Designing a nanobody against a flax S-protein homolog

The target is an S-protein homolog from Linum, the flax genus, and the sequence used may cover only one domain of it. The site is a patch of strands and neighbouring loops that mixes hydrophobic side chains, histidines and charged groups. The binder is a nanobody of 119 residues. Nothing here was measured: all structures and binding effects are computational predictions.

Target sequence: MTRSKPAVSQAKLLVTVTLATILFMARPTIQRTACVRNDLSDRILIVHCRSADDNLHAHLLDVKANISWSFNDNSELVRLTFFRCRLAVEDKRLSFNAYYQGTDIGGYDIEWSVRDDGVYLVTGDGNVESSPRQEWN

Starting nanobody: QVQLVESGGGLVQAGGSLRLSCAASGYITSDDVMGWYRQAPGKERELVAGISDNGGSAYYADSVKGRFTISRDNAKNTVYLQMNSLKPEDTAVYYCAAYDLDDNWYRYWGQGTQVTVSS

The predicted pose of the binder on its target:
């Protein structure tokens, strides 16, 4: 007797296992990134960025070079994640928040363009904001 | 106060080598940047090479890439500039500099050491 078992019971088992697998598969961890790019006309940028937990150390960036880093927000509601960057170009100085959880600079892919007159946020569509968020001292 | 003391300058023939040293003394924060500038007569002072506190980031001017190497020894608070294949256009006063992050990147200068490359 070579009659196969009803396909309905195996189709239900397959669907149930597939649905349970999908339900229990963790979504990929979504890391945030921040980037600071030297868009100065002809000068080296010294940049140091850090949060309370992470020291990225100083970097010397040639024109059009950048630093970028990945991180996750803190899980605690009372200690928000932020990164502060401190910049030097010759005799000029500039400090700014490169990331701040829960604000307009708390997105998933944050990019900063450092220019001769200040630091500019690059929006998600790749456009540079029309005014700097912080000017040189 | 940070003090920077350069040594190792002198007269050398073209194609020769020199090693400059810069010893830092006084208070130095953990996130400094050190480097070498040079100034030839009648020219502006230019950055030659720089190095981060942990050595993870270094910069070289295009005119010295492949010939000069910057390094540091944090146990001695000393930065070095190894200068190979020297050319007459490398003739300048070489200045050590240090940037102090915790003092808003305040920049300290050494007094300079003369390097003269004869043809």

Numbering runs sequentially along each chain and follows no antibody scheme. Every substitution is in the binder, and each mutant is compared with the parent, the best design so far.

At the start, the binder's CDR2 loop lies along target residues His57 to Leu60. In CDR3, Trp105 touches target Ile46, His48, Leu87, Ala88 and Arg93, while Asp102 forms a salt bridge with target Arg86, and Arg107 with target Glu90 and Asp91.

Does combining Ile51Ala, Tyr59Lys, Tyr99Trp and Trp105Phe reduce the binder's affinity? Yes, the predicted drop is large. In CDR3, Phe105 keeps most of the tryptophan's neighbours but loses target His48 and, lacking a ring NH, the hydrogen bond to the backbone of target Arg86. Trp99 still meets target Ile46. In CDR2, Lys59 adds a salt bridge with target Asp62 and Ala51 still grazes target Leu60. The new charge pair does not rescue the combination.

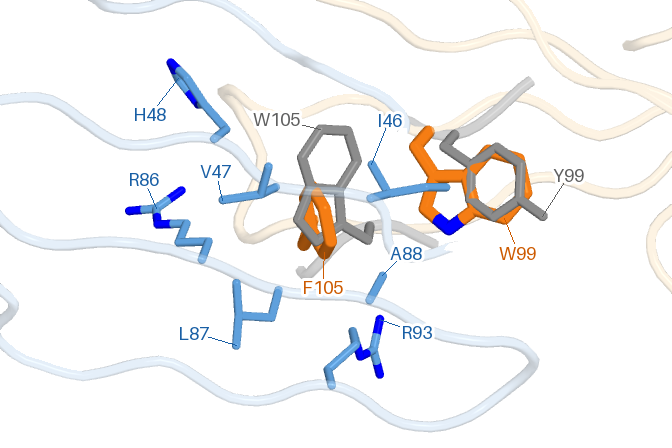
Trp105Phe and Tyr99Trp near target Ile46, His48, Arg86 and Arg93, with old side chains gray, new ones orange and target residues blue. The close-ups each come from a single predicted structure, whose polar contacts are dashed; a bond that most other predictions lack is treated as absent in the text.

Do Tyr99Trp, Leu101Val and Trp105Gln do anything to binding? Yes, they are predicted to weaken it greatly. The binder shifts, and polar Gln105 holds none of the tryptophan's contacts. Val101 stays against target His48 and Arg86, adding a backbone hydrogen bond to the latter, and Trp99 remains on target Ile46. Losing the large ring may matter, but its effect cannot be separated from the rest.

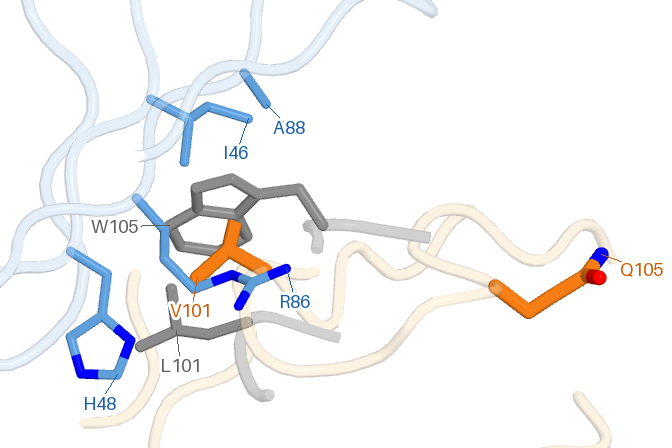
Trp105Gln and Leu101Val near target Ile46, His48, Arg86 and Ala88, with the old binder laid onto the new pose.

How should a mutant with Asp31Thr, Ile51Val, Asn54Ser and Trp105Tyr rank against the parent? Below it, in predicted binding. The binder again moves, and Tyr105 finds no lasting partner despite being aromatic. In CDR1, Thr31 gives up the aspartate's contact with target His48 and its hydrogen bond to target Asn55. The smaller CDR2 residues change little: Val51 brushes target Leu60 and Ser54 rests on target His57, as their predecessors do.

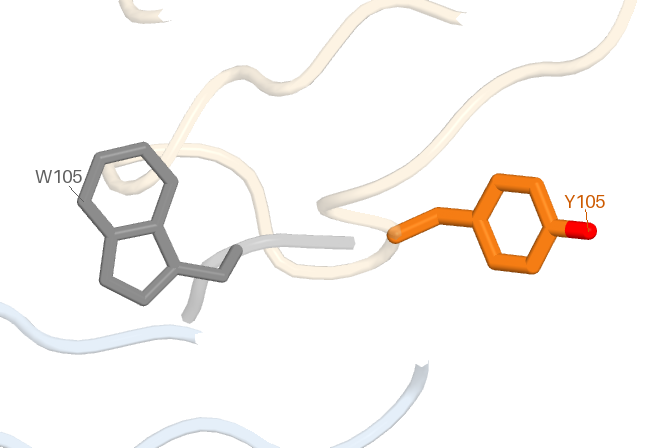
Trp105Tyr, with the old binder laid onto the new pose and no target residue close enough to be drawn.

In the computational model, do Ile51Thr, Ser57Asn and Arg107Phe tighten or loosen the complex? They loosen it considerably. Phe107 touches target Glu90, but an uncharged ring cannot reproduce the arginine's salt bridges to target Glu90 and Asp91. Asn57 keeps the serine's hydrogen bond to the backbone of target Leu60 while losing contact with target His59, and Thr51 remains at the margin. The lost charge pairs are one possible cause.

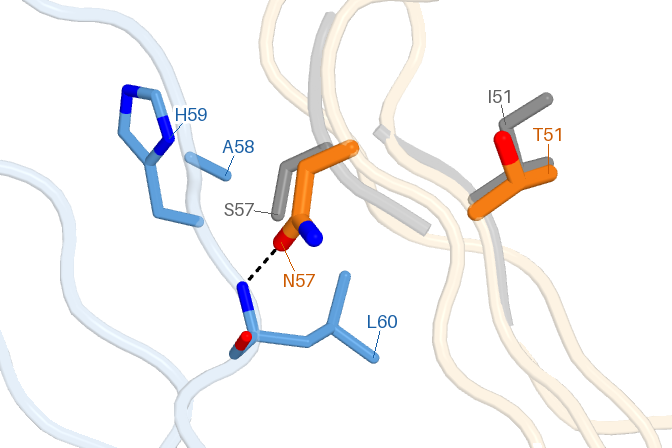
Ser57Asn and Ile51Thr beside target Ala58, His59 and Leu60.

Would Asp31Phe, Tyr99Trp and Trp105Ile hurt how the binder sticks? No, they are predicted to help, and this mutant becomes the parent. Neither Phe31 nor Ile105 keeps a stable hold on the target, while Trp99 stays on target Ile46. As the binder resettles, its Asp32 gains a hydrogen bond to target His48, and its Asp53 rests against target His57 and bonds to the backbone of target Ala58.

These polar links may contribute, but the contacts do not fully explain the gain: similar ones appear in a weaker mutant above, and Trp99 occurs in two. Evidently the extensive contacts of Trp105 are not indispensable.

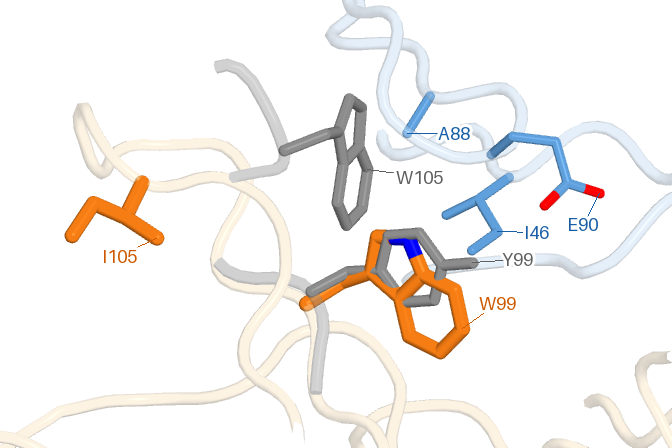
Trp105Ile and Tyr99Trp near target Ile46, Ala88 and Glu90, with the old binder laid onto the new pose.

Is the mutant with Asp53Gln, Asp102Thr and Tyr106Phe a stronger binder than this parent? No, it is predicted to be weaker. Gln53 keeps a hydrogen bond to target His57 but loses the one to the backbone of target Ala58. Neutral Thr102 forfeits the salt bridge with target Arg86, and Phe106 meets target Ile46 instead of Arg93. The binder also shifts, parting its Asp32 from target His48, so several losses could be responsible.

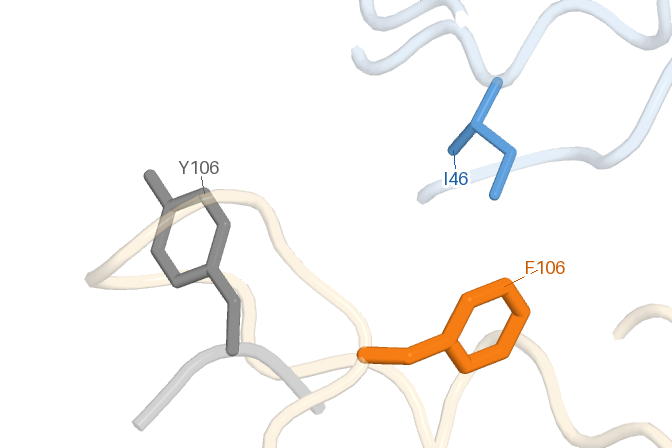
Tyr106Phe beside target Ile46, with the old binder laid onto the new pose.

Do Ile51Leu, Asp53Ser and Leu101Trp reduce affinity for the target? Yes, sharply, according to the prediction. Trp101 reaches target His48 and Arg50 as well as the leucine's partner, Arg86, and Leu51 still skims target Leu60. However, the binder moves and Ser53 loses the aspartate's hold on target His57 and Ala58, perhaps because it is shorter and uncharged. More contact in one loop does not guarantee a better complex.

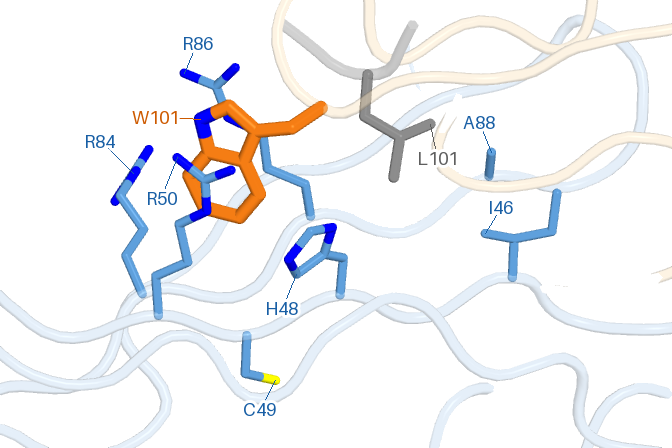
Leu101Trp among target Ile46, His48, Arg50 and Arg86.

Do Ile51Trp, Trp99Asp and Tyr106Trp affect binding at all? Yes, predicted binding is much weaker. The model cannot place the binder reliably, so the new contacts are unknown. In the parent, Trp99 covers target Ile46, a hydrophobic partner likely to suit a charged aspartate poorly. Extra bulk at position 51, near target Leu60, or at 106, against target Arg93, could also interfere.

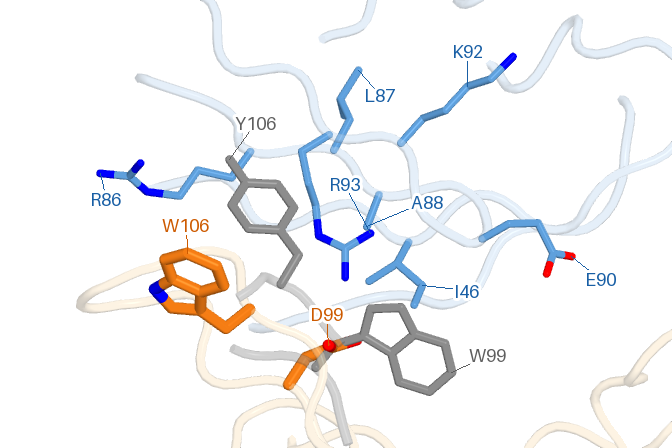
Tyr106Trp and Trp99Asp near target Ile46, Ala88, Glu90 and Arg93.

Where should Asp32Gly, Ser52Thr, Leu101Phe and Arg107Lys place a mutant relative to the parent? Far below it in predicted binding, again without a trustworthy arrangement of the complex. In the parent these four residues meet target His48, Ala58, Arg86 and Glu90, respectively. Glycine removes the side chain that bonds to the histidine, and the others alter shape across the interface, but no single cause can be identified.

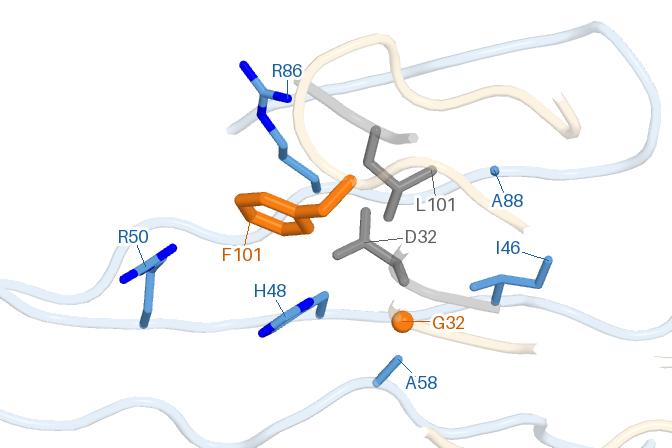
Leu101Phe and Asp32Gly near target Ile46, His48, Ala58 and Arg86.

Do Gly50Leu, Ile51Tyr, Trp99Met and Arg107Asn tighten or loosen the modelled complex? They loosen it greatly. Leu50 gains contact with target Ile46 and Leu60, Met99 stays on that Ile46, and Tyr51 remains peripheral. Asn107 goes beyond the arginine's contact with target Glu90, making hydrogen bonds to its backbone and to target Asp91 and Arg93. Yet binder Asp53 lets go of target His57, and binder Ser52 leaves target Ala58. Added bulk at the base of CDR2 may unseat that loop.

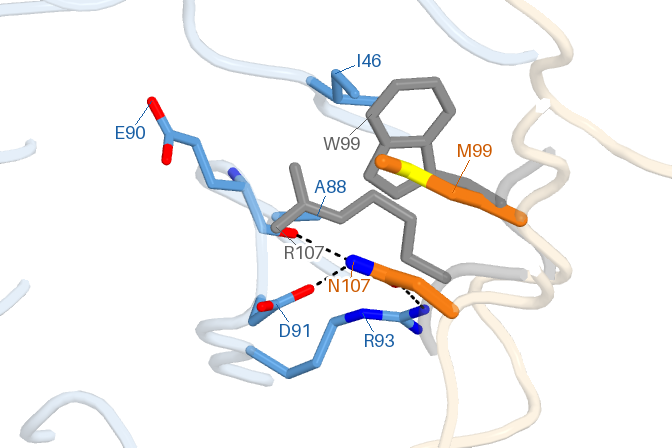
Arg107Asn and Trp99Met near target Ile46, Glu90, Asp91 and Arg93.

Would Asp32Arg, Ser57Ala and Tyr59Leu hurt binding? Yes, they are predicted to hurt badly. Arg32 loses the hydrogen bond to target His48. Ala57, with no hydroxyl, loses the bond to the backbone of target Leu60 and only grazes target His59. Leu59 retains target Leu60 and meets Asp62 but, unlike the tyrosine, misses Ile44. Losing polar anchors and hydrophobic cover together plausibly explains the drop.

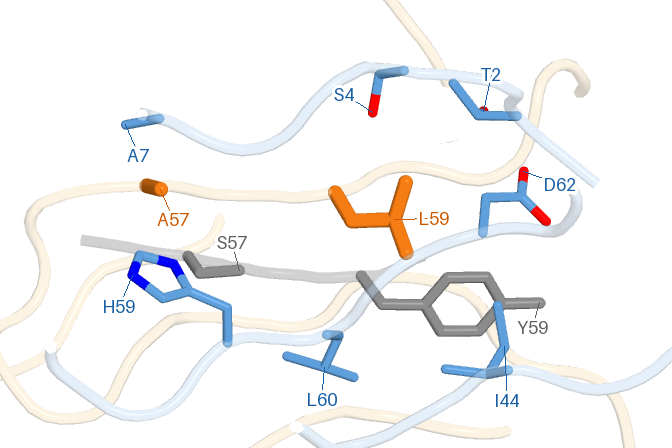
Tyr59Leu and Ser57Ala beside target Ile44, His59, Leu60 and Asp62.

Does combining Asp100Glu, Asp102Val, Asn104Gly and Tyr106Thr make a stronger binder? Yes, it is predicted to be stronger, and this mutant becomes the parent. All four changes lie in CDR3. Thr106 touches target Asp91 and hydrogen-bonds to target Arg93, which the tyrosine only rests against. Val102 keeps contact with target Arg86 without a salt bridge. Gly104 preserves the backbone hydrogen bond to target Arg93, which Glu100 now just reaches.

Nearby, binder Trp99 gains a hydrogen bond to the backbone of target Glu90, and binder Leu101 meets target Ala88. Smaller side chains may let the loop sit closer, though the credit belongs to the set.

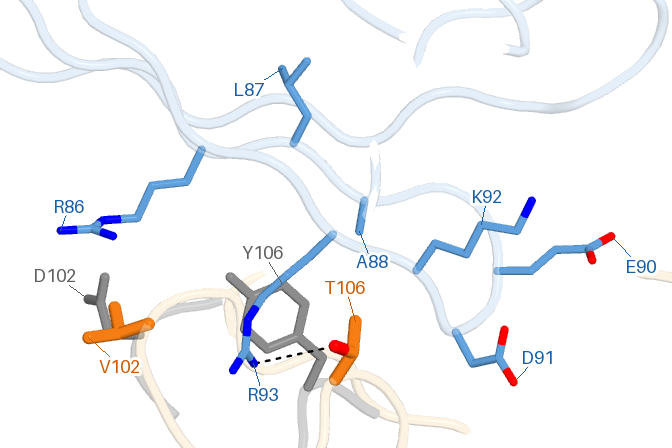
Tyr106Thr and Asp102Val near target Arg86, Glu90, Asp91 and Arg93.

Do Thr29Gly, Asp32Ser, Val102Ile and Arg107Leu reduce affinity? No, predicted affinity is about the same, and the parent is kept. Position 29 stays off the interface, Ser32 preserves the hydrogen bond to target His48, and Ile102 touches target Arg50 while bonding through its backbone to target Arg86. Leu107 lies against target Glu90 and Asp91 as the arginine does. Framework Arg45 of the binder gains a salt bridge with that Glu90, which may compensate for the charge removed.

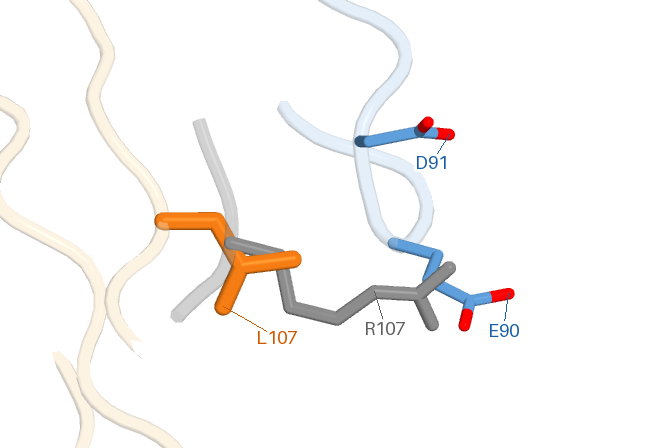
Arg107Leu beside target Glu90 and Asp91.

Do Leu101Ile, Val102Leu and Thr106Tyr do anything to binding? Yes, they are predicted to weaken it. Ile101 touches target His48 instead of Ile46, Arg86 and Ala88, and Leu102 all but leaves target Arg86. Restoring Tyr106 loses both the contact with target Asp91 and the hydrogen bond to target Arg93. This fits the idea that CDR3 depends on side-chain shape as well as hydrophobicity.

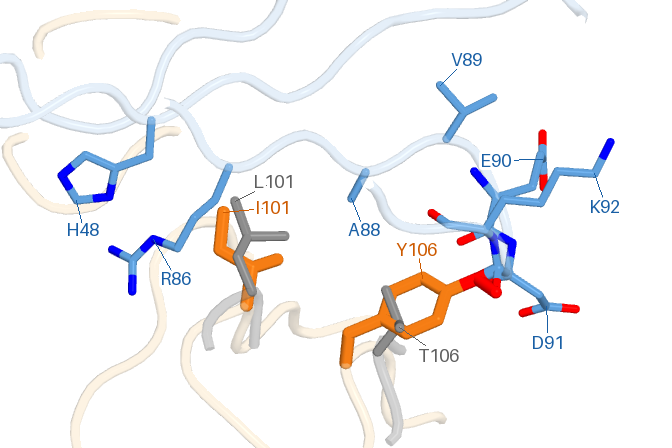
Leu101Ile and Thr106Tyr near target His48, Arg86, Ala88 and Asp91.

How should a mutant with Asp32Gly, Gly50Ala and Ser57Asn rank against the parent? Far below it, by prediction. Gly32 loses the hydrogen bond to target His48. Asn57 bonds to target His59 in place of the backbone of target Leu60. Ala50 makes firmer contact with that leucine, but framework Leu47 of the binder leaves target Ile44. Even a methyl group may crowd position 50, although the altered hydrogen bonds could equally be responsible.

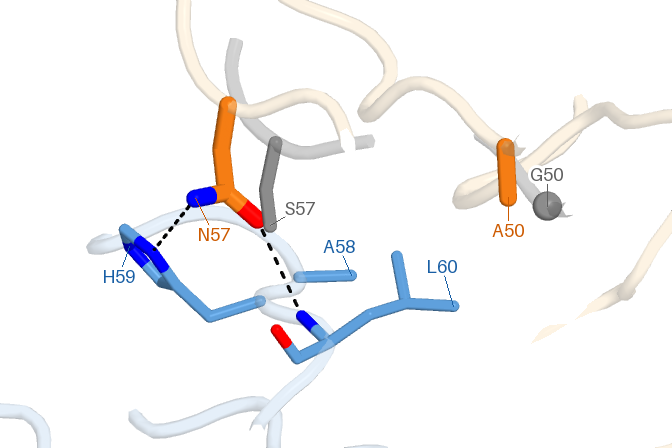
Ser57Asn and Gly50Ala beside target Ala58, His59 and Leu60.

In the model, do Asp32Leu, Gly50Lys, Ser52Asn and Arg107Thr tighten or loosen the complex? They loosen it severely, and no dependable binding arrangement emerges. Leucine's side chain cannot hydrogen-bond to target His48, and lysine brings bulk and charge close to target Leu60. The mutant also replaces the serine that bonds to the backbone of target Ala58 and the arginine lying on target Glu90 and Asp91. Any of these could contribute.

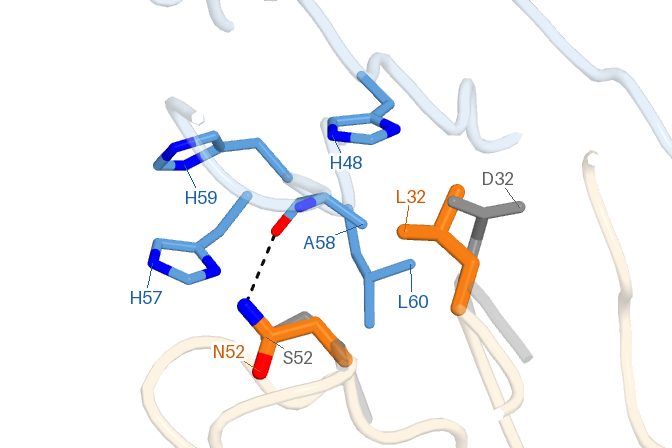
Ser52Asn and Asp32Leu near target His48, His57 and Ala58.

Would Leu101Val, Val102Glu and Asp103Trp hurt how the binder sticks? No, they are predicted to have little effect, and the parent is kept. Glu102 restores a salt bridge with target Arg86, while the shorter Val101 keeps that arginine but loses target Ile46 and Ala88. Trp103, like the aspartate, only brushes target Arg93. The gain and the losses may cancel.

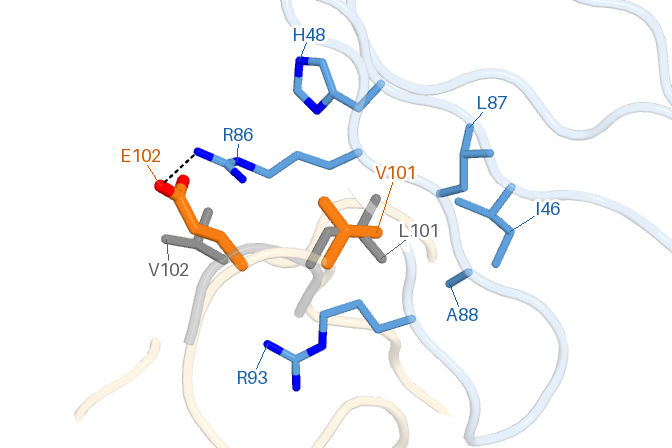
Leu101Val and Val102Glu near target Ile46, Arg86 and Ala88.

The best design overall carries Asp31Phe, Tyr99Trp and Trp105Ile together with Asp100Glu, Asp102Val, Asn104Gly and Tyr106Thr. It is predicted to bind far better than the starting nanobody, and its interface is modelled with confidence.

Final nanobody: QVQLVESGGGLVQAGGSLRLSCAASGYITSFDVMGWYRQAPGKERELVAGISDNGGSAYYADSVKGRFTISRDNAKNTVYLQMNSLKPEDTAVYYCAAWELVDGITRYWGQGTQVTVSS

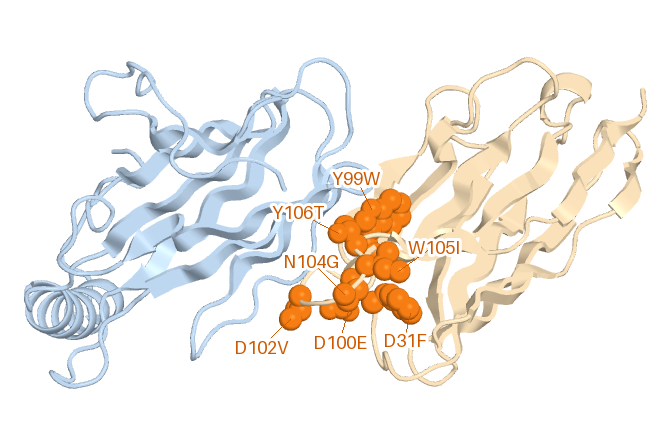
The whole final complex, with the target pale blue, the binder pale orange and side chains that differ from the start as orange spheres.

What does this target want from a binder? Because substitutions come in groups, each preference is an inference. The predictions favor hydrophobic cover for target Ile44, Ile46, Leu60 and Ala88, supplied by binder Val33, Leu47, Tyr59, Trp99 and Leu101. They also favor short polar side chains: Asp or Ser at binder position 32 for target His48, and Ser52, Asp53 and Ser57 for target His57 and the backbone of Ala58 and Leu60.

In CDR3, the predictions favor compact Val102, Gly104 and Thr106 along target Arg86, Asp91 and Arg93. A salt bridge from position 102 appears optional, and position 107 can cover target Glu90 and Asp91 with Arg or, in one combination, Leu. They argue against enlarging binder Gly50, replacing Ile51, Asp53, Ser57 or Tyr59, putting an aromatic ring at 101, or removing the hydrogen bond at 32, since every mutant doing so is predicted to bind more weakly than its parent.